Student: The target is the DUF2442 domain-containing protein from Parabacteroides goldsteinii.
Target sequence: MILLVTSAEYLGKYSLLCTFNNGEKRKVDLTPLLEYPAYKELADEKEFIRYGVDGTVFWANGADIAPEYLLEHGVEC
The starting design, an 88-residue minibinder, is the current lead: NNPSKKQKKIAKKQGFSFVKVLKLIRELAKDGSAGFSYARKVRLFQEKIEKKGLNPKQAKELMKEEARKIVSLYPDAEKIVKKVENFI

The predicted pose of the binder on its target:
């Protein structure tokens, strides 16, 4: 089964509550990604909150995050 | 020849090539983040090939266009894109 994000809710402080097509939920702190070039612009919270979900979390500038990353680095909730 | 079957074969073959392009971009950009999603980028690329009925030549041009969008995330974009397009 291909792992997909089905929804993502902004919790503040660069954290997302993600749900997956396998029934899992994860609260994910994405702050560690903001130091990397592809995600640096998202350190501006106004830009961070303008994400979409299409199989995973993505932004208009072309940045996205692998569902496996969100599942592995998130906290069960 | 089934046009739908032919389009799926083109998209599959070009998708494999796009994975190599994405890996090259990450190497040249020195992007060590674990968050980068190959699967979504390849899926969207393949869907465009199928939806637009692209032949292999047109699919390669689309690949260059998609690669430029991704490379634009990085500070050394012009140097990276030149090497990537030569690879394609």
């Amino acid at each position: 089964m291909i792992l997909l994000v089905t929804s993502a809710e902004y919790l503040g402080k660069y954290s997302l509550l993600c749900t997956f097509n396998n029934g899992e939920k994860r609260k994910v702190d994405l702050t560690p990604l903001l130091e990397y070039p592809a995600y640096k612009e998202l350190a501006d919270e106004k830009e961070f909150i303008r994400y979409g979900v299409d199989g995973t979390v993505f932004w208009a500038n072309g940045a996205d995050i692998a569902p496996e990353y969100l599942l592995e680095h998130g906290v069960e909730c | 020849n089934n046009p739908s079957k032919k389009q799926k074969k083109i998209a599959k073959k070009q998708g494999f090539s796009f994975v190599k392009v994405l890996k090259l971009i990450r190497e040249l950009a020195k992007d060590g983040s674990a968050g980068f999603s190959y699967a979504r980028k390849v899926r969207l690329f393949q869907e465009k090939i199928e939806k637009k009925g692209l032949n292999p030549k047109q699919a390669k041009e689309l690949m260059k266009e998609e690669a430029r969008k991704i490379v634009s995330l990085y500070p050394d974009a012009e140097k990276i894109v030149k090497k990537v397009e030569n690879f394609i």
Every structure and outcome we discuss is a computed prediction, not a laboratory measurement. Take the mutation threonine in place of Arg43, in the binder's helix 2. Where does this mutant stand relative to the current lead in binding the target?

Tutor: Behind it, by a plain margin, according to the predictions. In the lead, Arg43 forms a salt bridge with the target's Asp54, and its side chain also hydrogen-bonds to that residue's backbone. The model can't place the threonine mutant reliably, so its contacts can't be read. A likely reason is charge: threonine is shorter and neutral, with nothing to pair with an aspartate. The lead is unchanged.

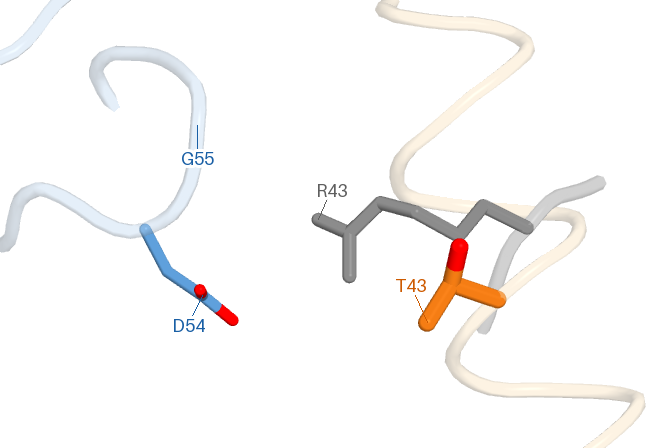
Threonine in place of Arg43, with the old side chain in gray, the new one in orange and the target's Asp54 and Gly55 in blue. Throughout, dashed lines are the polar contacts of just the one model drawn; the discussion ignores those that don't recur across predictions.

Student: Same position, but valine in place of Arg43. True or false: compared with the current lead, this changes binding very little?

Tutor: False; binding is predicted to deteriorate, and by a lot. The salt bridge to the target's Asp54 is again what's at stake, and again the mutant has no dependable modelled position. Valine is neutral and also nonpolar, so it probably offers that acidic residue even less than threonine does. The lead stays.

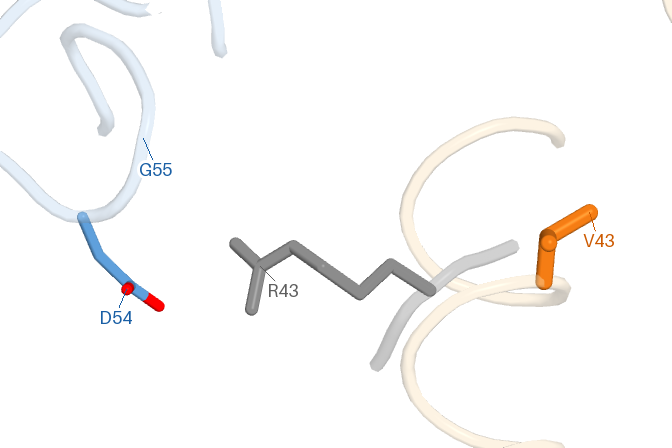
Valine in place of Arg43, laid onto the earlier design's pose, near the target's Asp54 and Gly55.

Student: Now helix 3 of the binder: histidine in place of Tyr74. Quick sanity check: gain, loss or wash?

Tutor: A loss, and a large one, in the predictions. Tyr74 lies against the target's Pro37 and Ala38 in the lead. Where histidine would settle is too uncertain to compare contact by contact. Histidine is aromatic too, but smaller and more polar, which may suit that nonpolar pair less well. The lead doesn't change.

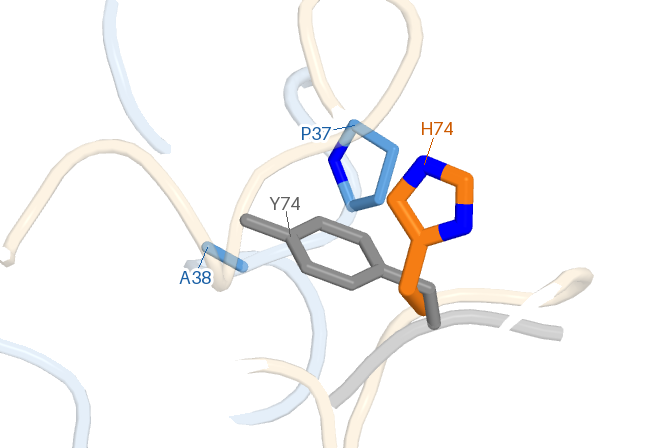
Histidine in place of Tyr74, laid onto the earlier design's pose, near the target's Pro37 and Ala38.

Student: Back to helix 2, with isoleucine in place of Lys41. True or false: this mutant would outperform the current lead?

Tutor: False, it is predicted to underperform badly. Lys41 makes a salt bridge with the target's Asp64. Isoleucine has no charge, so that pairing can't form, and this probably accounts for at least part of the drop. The model gives no trustworthy placement for the mutant, so we can't say what replaces it. The lead stands.

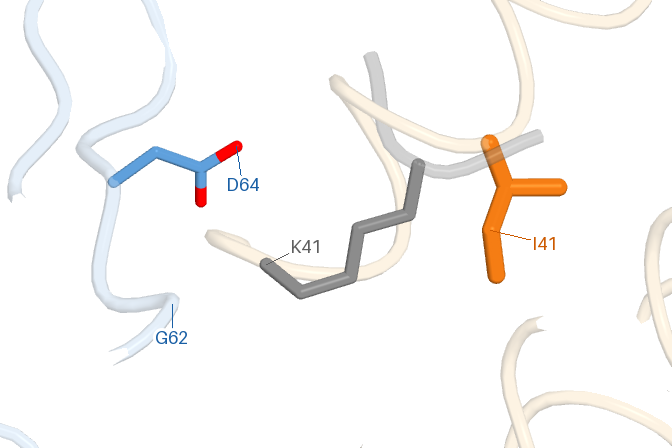
Isoleucine in place of Lys41, near the target's Gly62 and Asp64.

Student: Let's return to position 43 with a polar residue, glutamine in place of Arg43. Does it bring about stronger binding than the current lead?

Tutor: No, binding is expected to weaken greatly. Glutamine is long and polar, yet it is neutral, so it can't keep the salt bridge with the target's Asp54. That fits the threonine and valine results: the positive charge seems to be what matters. Why glutamine ranks below threonine isn't clear, since neither mutant has a pose firm enough to inspect. The lead is kept.

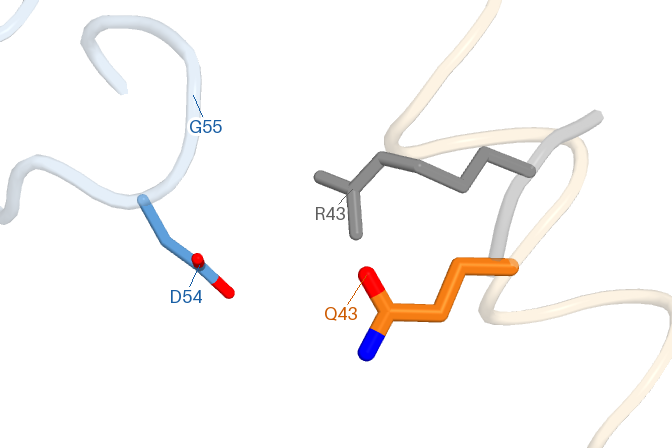
Glutamine in place of Arg43, near the target's Asp54 and Gly55.

Student: Here's a gentle-looking one in a binder loop: threonine in place of Ser37. Where does it stand relative to the current lead?

Tutor: Far behind it, by prediction. Ser37 hydrogen-bonds through its backbone to the target's Asp64 and touches Ala66. Threonine keeps the hydroxyl and adds a methyl group, so a tight fit is one possible explanation. It's a tentative one, because the mutant's own contacts aren't resolved. The lead remains as it was.

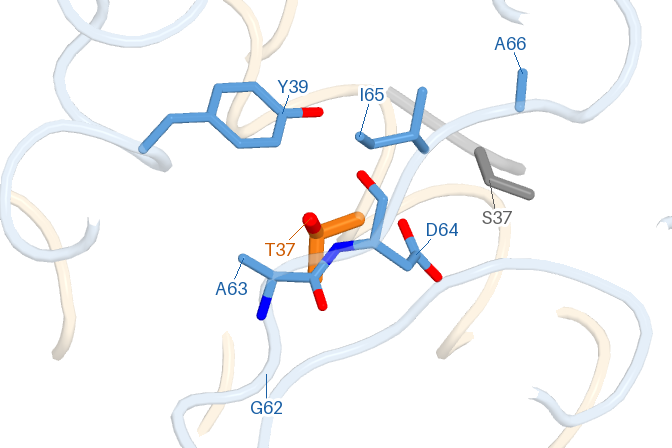
Threonine in place of Ser37, laid onto the earlier design's pose, near the target's Tyr39, Gly62, Ala63, Asp64, Ile65 and Ala66.

Student: Two residues earlier in the same loop, glutamine in place of Gly35. True or false: this changes binding very little?

Tutor: False; binding is predicted to improve, and by a large margin. The backbone pairing with the target's Ala66 survives, while the backbone hydrogen bond to Tyr39 goes. In exchange, glutamine rests against the target's Tyr69, a surface that glycine, with no side chain, can't cover.

The neighbourhood shifts too. The binder's Ala34 and Ser37 lose their packing on Tyr69 and Ala66, but Leu73 gains a backbone pairing with the target's Ala38 and Pro75 now meets Pro37. This mutant becomes the current lead.

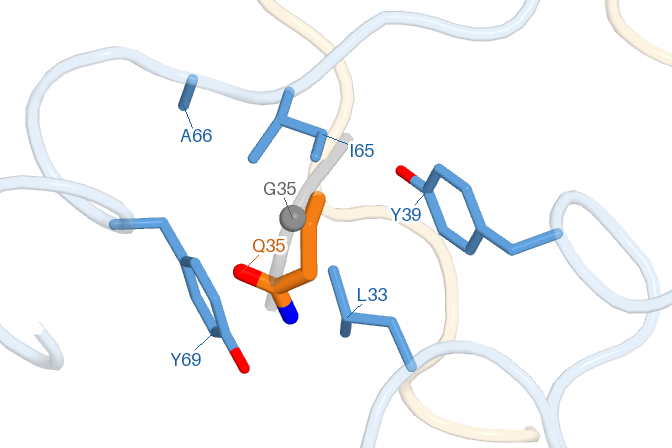
Glutamine in place of Gly35, near the target's Leu33, Tyr39, Ile65, Ala66 and Tyr69.

Student: From that new lead, isoleucine in place of Pro75, in helix 3. Gain, loss or wash?

Tutor: A plain gain, as modelled, though not through any contact of its own. Pro75 touched the target's Pro37; isoleucine holds no lasting contact. The new contacts come from other binder residues: Asp31 makes a backbone hydrogen bond to the target's Tyr36, Arg40 packs against Asp64, and Tyr74 hydrogen-bonds with Tyr39. The benefit therefore looks indirect. This mutant is the new current lead.

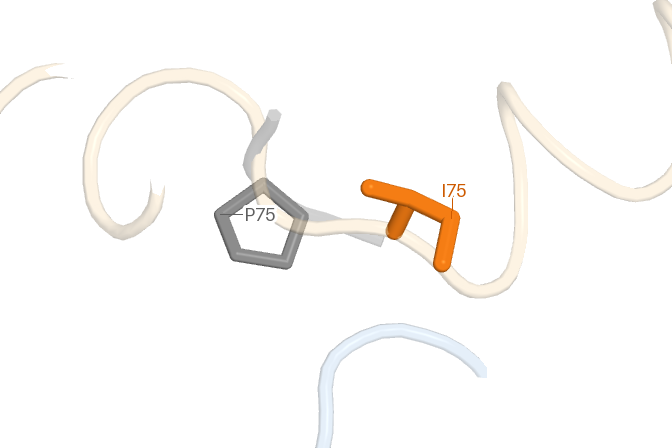
Isoleucine in place of Pro75, with the old binder laid onto the new pose and no target residue close enough to be drawn.

Student: Next, aspartate in place of Ala77, in a loop near the binder's end. True or false: this mutant would outperform the current lead?

Tutor: True, the predictions have it outperforming the lead by a plain margin. The contacts don't explain why: neither alanine nor aspartate touches the target steadily, and no other contact is seen to change. It's safest to accept the ranking without a mechanism. The mutation is carried forward in the new current lead.

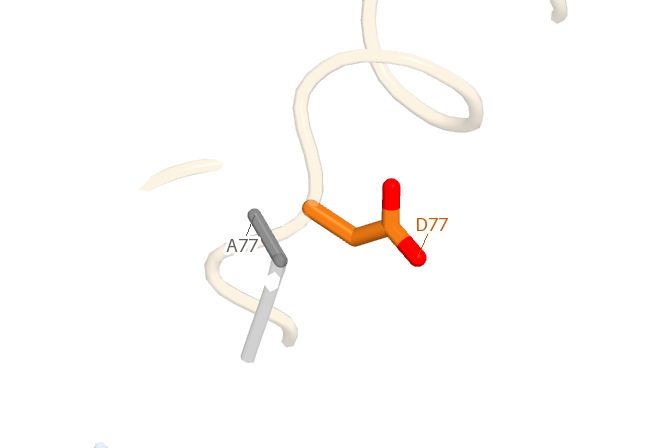
Aspartate in place of Ala77, with no target residue close enough to be drawn.

Student: The lead has changed, so let's retest threonine in place of Ser37. Does it bring about stronger binding now?

Tutor: No, binding is again predicted to weaken greatly. This time the pose can be read. Threonine keeps the backbone hydrogen bond to the target's Asp64 and even adds packing on Thr56 and Asp64. Meanwhile, the binder's Arg40 loses its packing on Asp64, and Arg43 loses its side-chain hydrogen bond to Asp54's backbone. The extra bulk may be disturbing these more valuable neighbours. The lead stays.

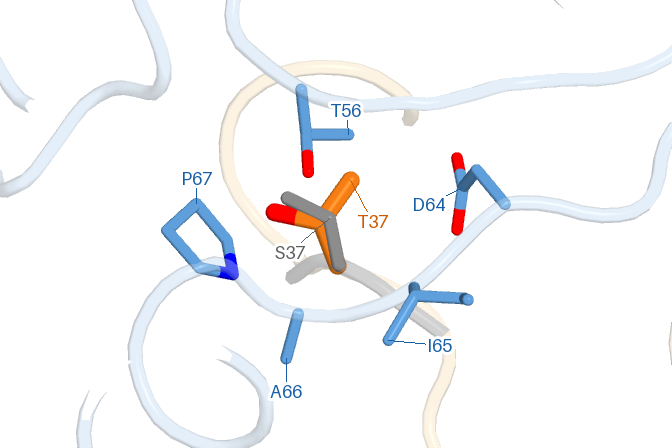
Threonine in place of Ser37 in the later design, near the target's Thr56, Asp64, Ile65, Ala66 and Pro67.

Student: And valine in place of Lys41? Where does that stand relative to the current lead?

Tutor: Far behind, in the predictions. In this lead, Lys41 does two jobs: a salt bridge with the target's Asp64 and a side-chain hydrogen bond to Gly62's backbone. Valine's nonpolar side chain can do neither, which agrees with the isoleucine result. The mutant itself isn't confidently positioned. No change of lead.

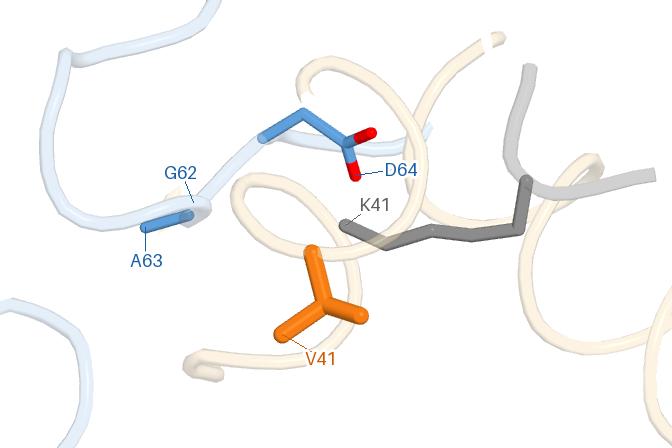
Valine in place of Lys41, laid onto the earlier design's pose, near the target's Gly62, Ala63 and Asp64.

Student: Now phenylalanine in place of Asp31, in a loop. True or false: binding changes very little?

Tutor: True, the predictions put the two about level. Asp31's backbone hydrogen bond to the target's Tyr36 disappears, and phenylalanine finds no steady contact instead. That contact is probably worth little by itself. The lead is retained.

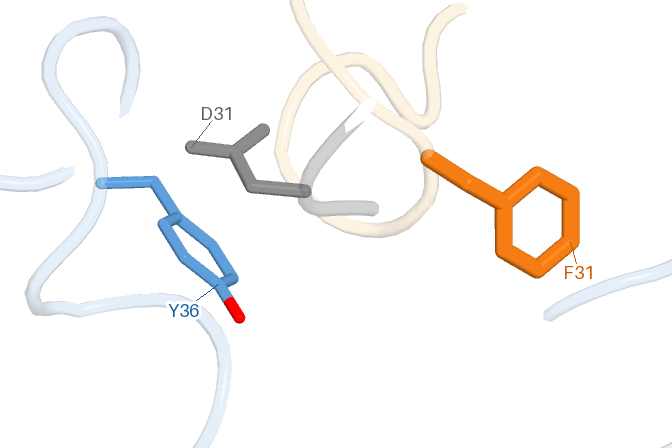
Phenylalanine in place of Asp31, near the target's Tyr36.

Student: Position 35 again, this time valine in place of Gln35. Gain, loss or wash?

Tutor: A wash, as computed. Valine keeps the backbone pairing with the target's Ala66 and packs on Leu33, Tyr39 and Tyr69, while the binder's Asp31 gains packing on Tyr36. The longer contact list brings no predicted advantage. Apparently a nonpolar side chain serves here about as well as glutamine's polar one. The lead stays put.

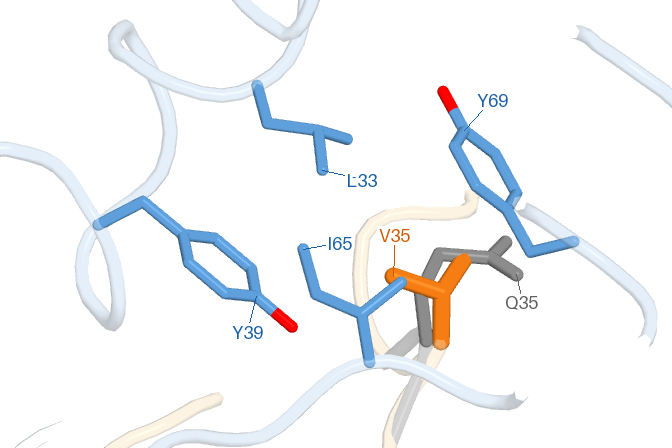
Valine in place of Gln35, near the target's Leu33, Tyr39, Ile65 and Tyr69.

Student: Right beside it, alanine in place of Phe36. True or false: this mutant would outperform the current lead?

Tutor: False, it is predicted to underperform, by a plain margin. Both phenylalanine and alanine only graze the target's Tyr39, Asp64 and Ala66. Elsewhere the changes are mixed: Gln35 gains packing on Leu33 and a hydrogen bond to Tyr39, and Asp31 packs on Tyr36, but Ser33 loses its packing on Tyr36 and Tyr74 its hydrogen bond to Asp64's backbone. Losing a large aromatic side chain may matter, though the contacts don't settle it. The lead holds.

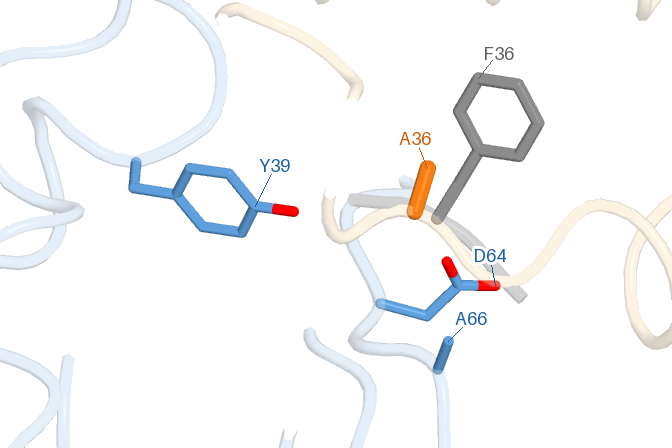
Alanine in place of Phe36, near the target's Tyr39, Asp64 and Ala66.

Student: One more at position 35: methionine in place of Gln35. Does it bring about stronger binding?

Tutor: No; its predicted binding matches the lead's. Methionine keeps both contacts, the backbone pairing with the target's Ala66 and the packing on Tyr69. It's similar in length to glutamine but less polar, so polarity again seems to matter little here. The lead is unchanged.

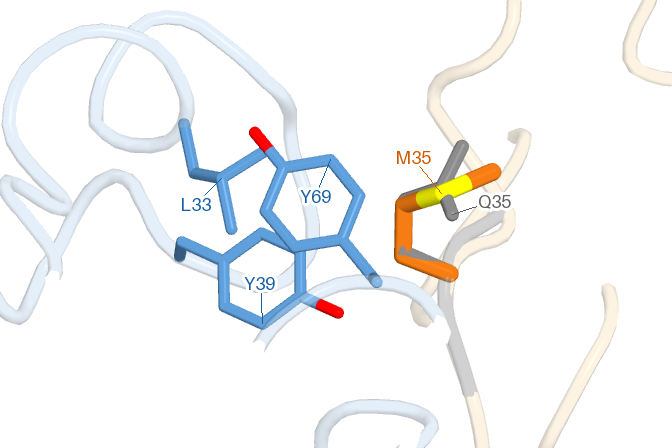
Methionine in place of Gln35, near the target's Leu33, Tyr39 and Tyr69.

Student: In helix 2, phenylalanine in place of Ala39. Where does this mutant stand relative to the current lead?

Tutor: Level with it, by prediction. Ala39 makes only slight contact with the target's Ile2, whereas phenylalanine packs on both Ile2 and Leu4. More nonpolar contact at this spot doesn't appear to buy anything. The lead isn't replaced.

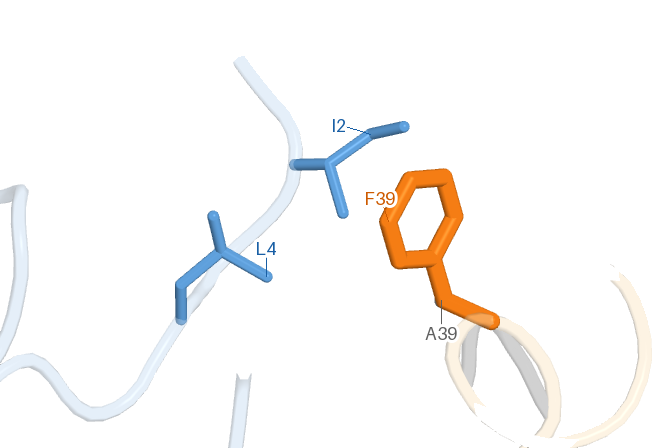
Phenylalanine in place of Ala39, near the target's Ile2 and Leu4.

Student: So which design finishes on top?

Tutor: The one carrying glutamine at 35, isoleucine at 75 and aspartate at 77. It is predicted to bind far better than the starting design, with a confidently modelled interface.
Final design: NNPSKKQKKIAKKQGFSFVKVLKLIRELAKDGSAQFSYARKVRLFQEKIEKKGLNPKQAKELMKEEARKIVSLYIDDEKIVKKVENFI

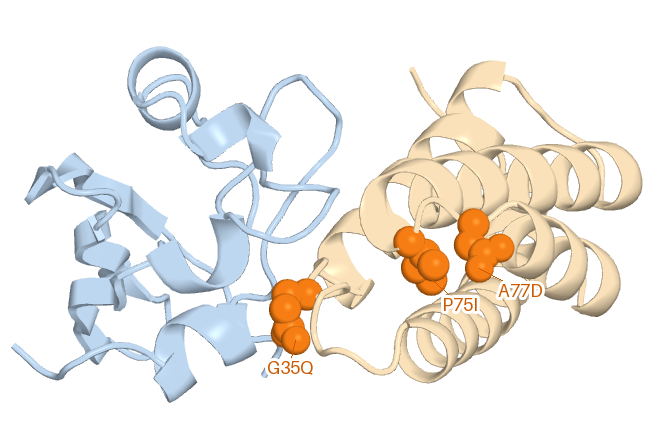
The whole final complex, with the target in pale blue, the binder in pale orange and the side chains that differ from the start as orange spheres.

Student: What, then, does this target want from a binder?

Tutor: Above all, the predictions favor positive charge on helix 2, facing the target's acidic Asp54 and Asp64. Arg43 should stay arginine, since threonine, valine and glutamine all fall behind. Lys41 should keep its charge, since isoleucine and valine both fail. Arg40 reaches both aspartates, so it looks worth keeping too, although it was never varied.

On helix 3, Tyr74 suits the patch around the target's Pro37, Ala38 and Tyr39, and histidine is a poor substitute. Leu73 packs nearby, but it's untested.

In the loop, position 37 favors small serine; threonine does badly in two different leads. Position 35 wants a side chain rather than glycine, and glutamine, valine and methionine perform about equally. Phe36 is better left alone, for reasons the contacts leave open.

Isoleucine at 75 and aspartate at 77 help without touching the target, so a contact list won't reveal every useful mutation. Nor does adding contacts guarantee a gain, as phenylalanine at 39 shows. The main things to avoid are neutral residues at 41 and 43, and extra bulk at 37.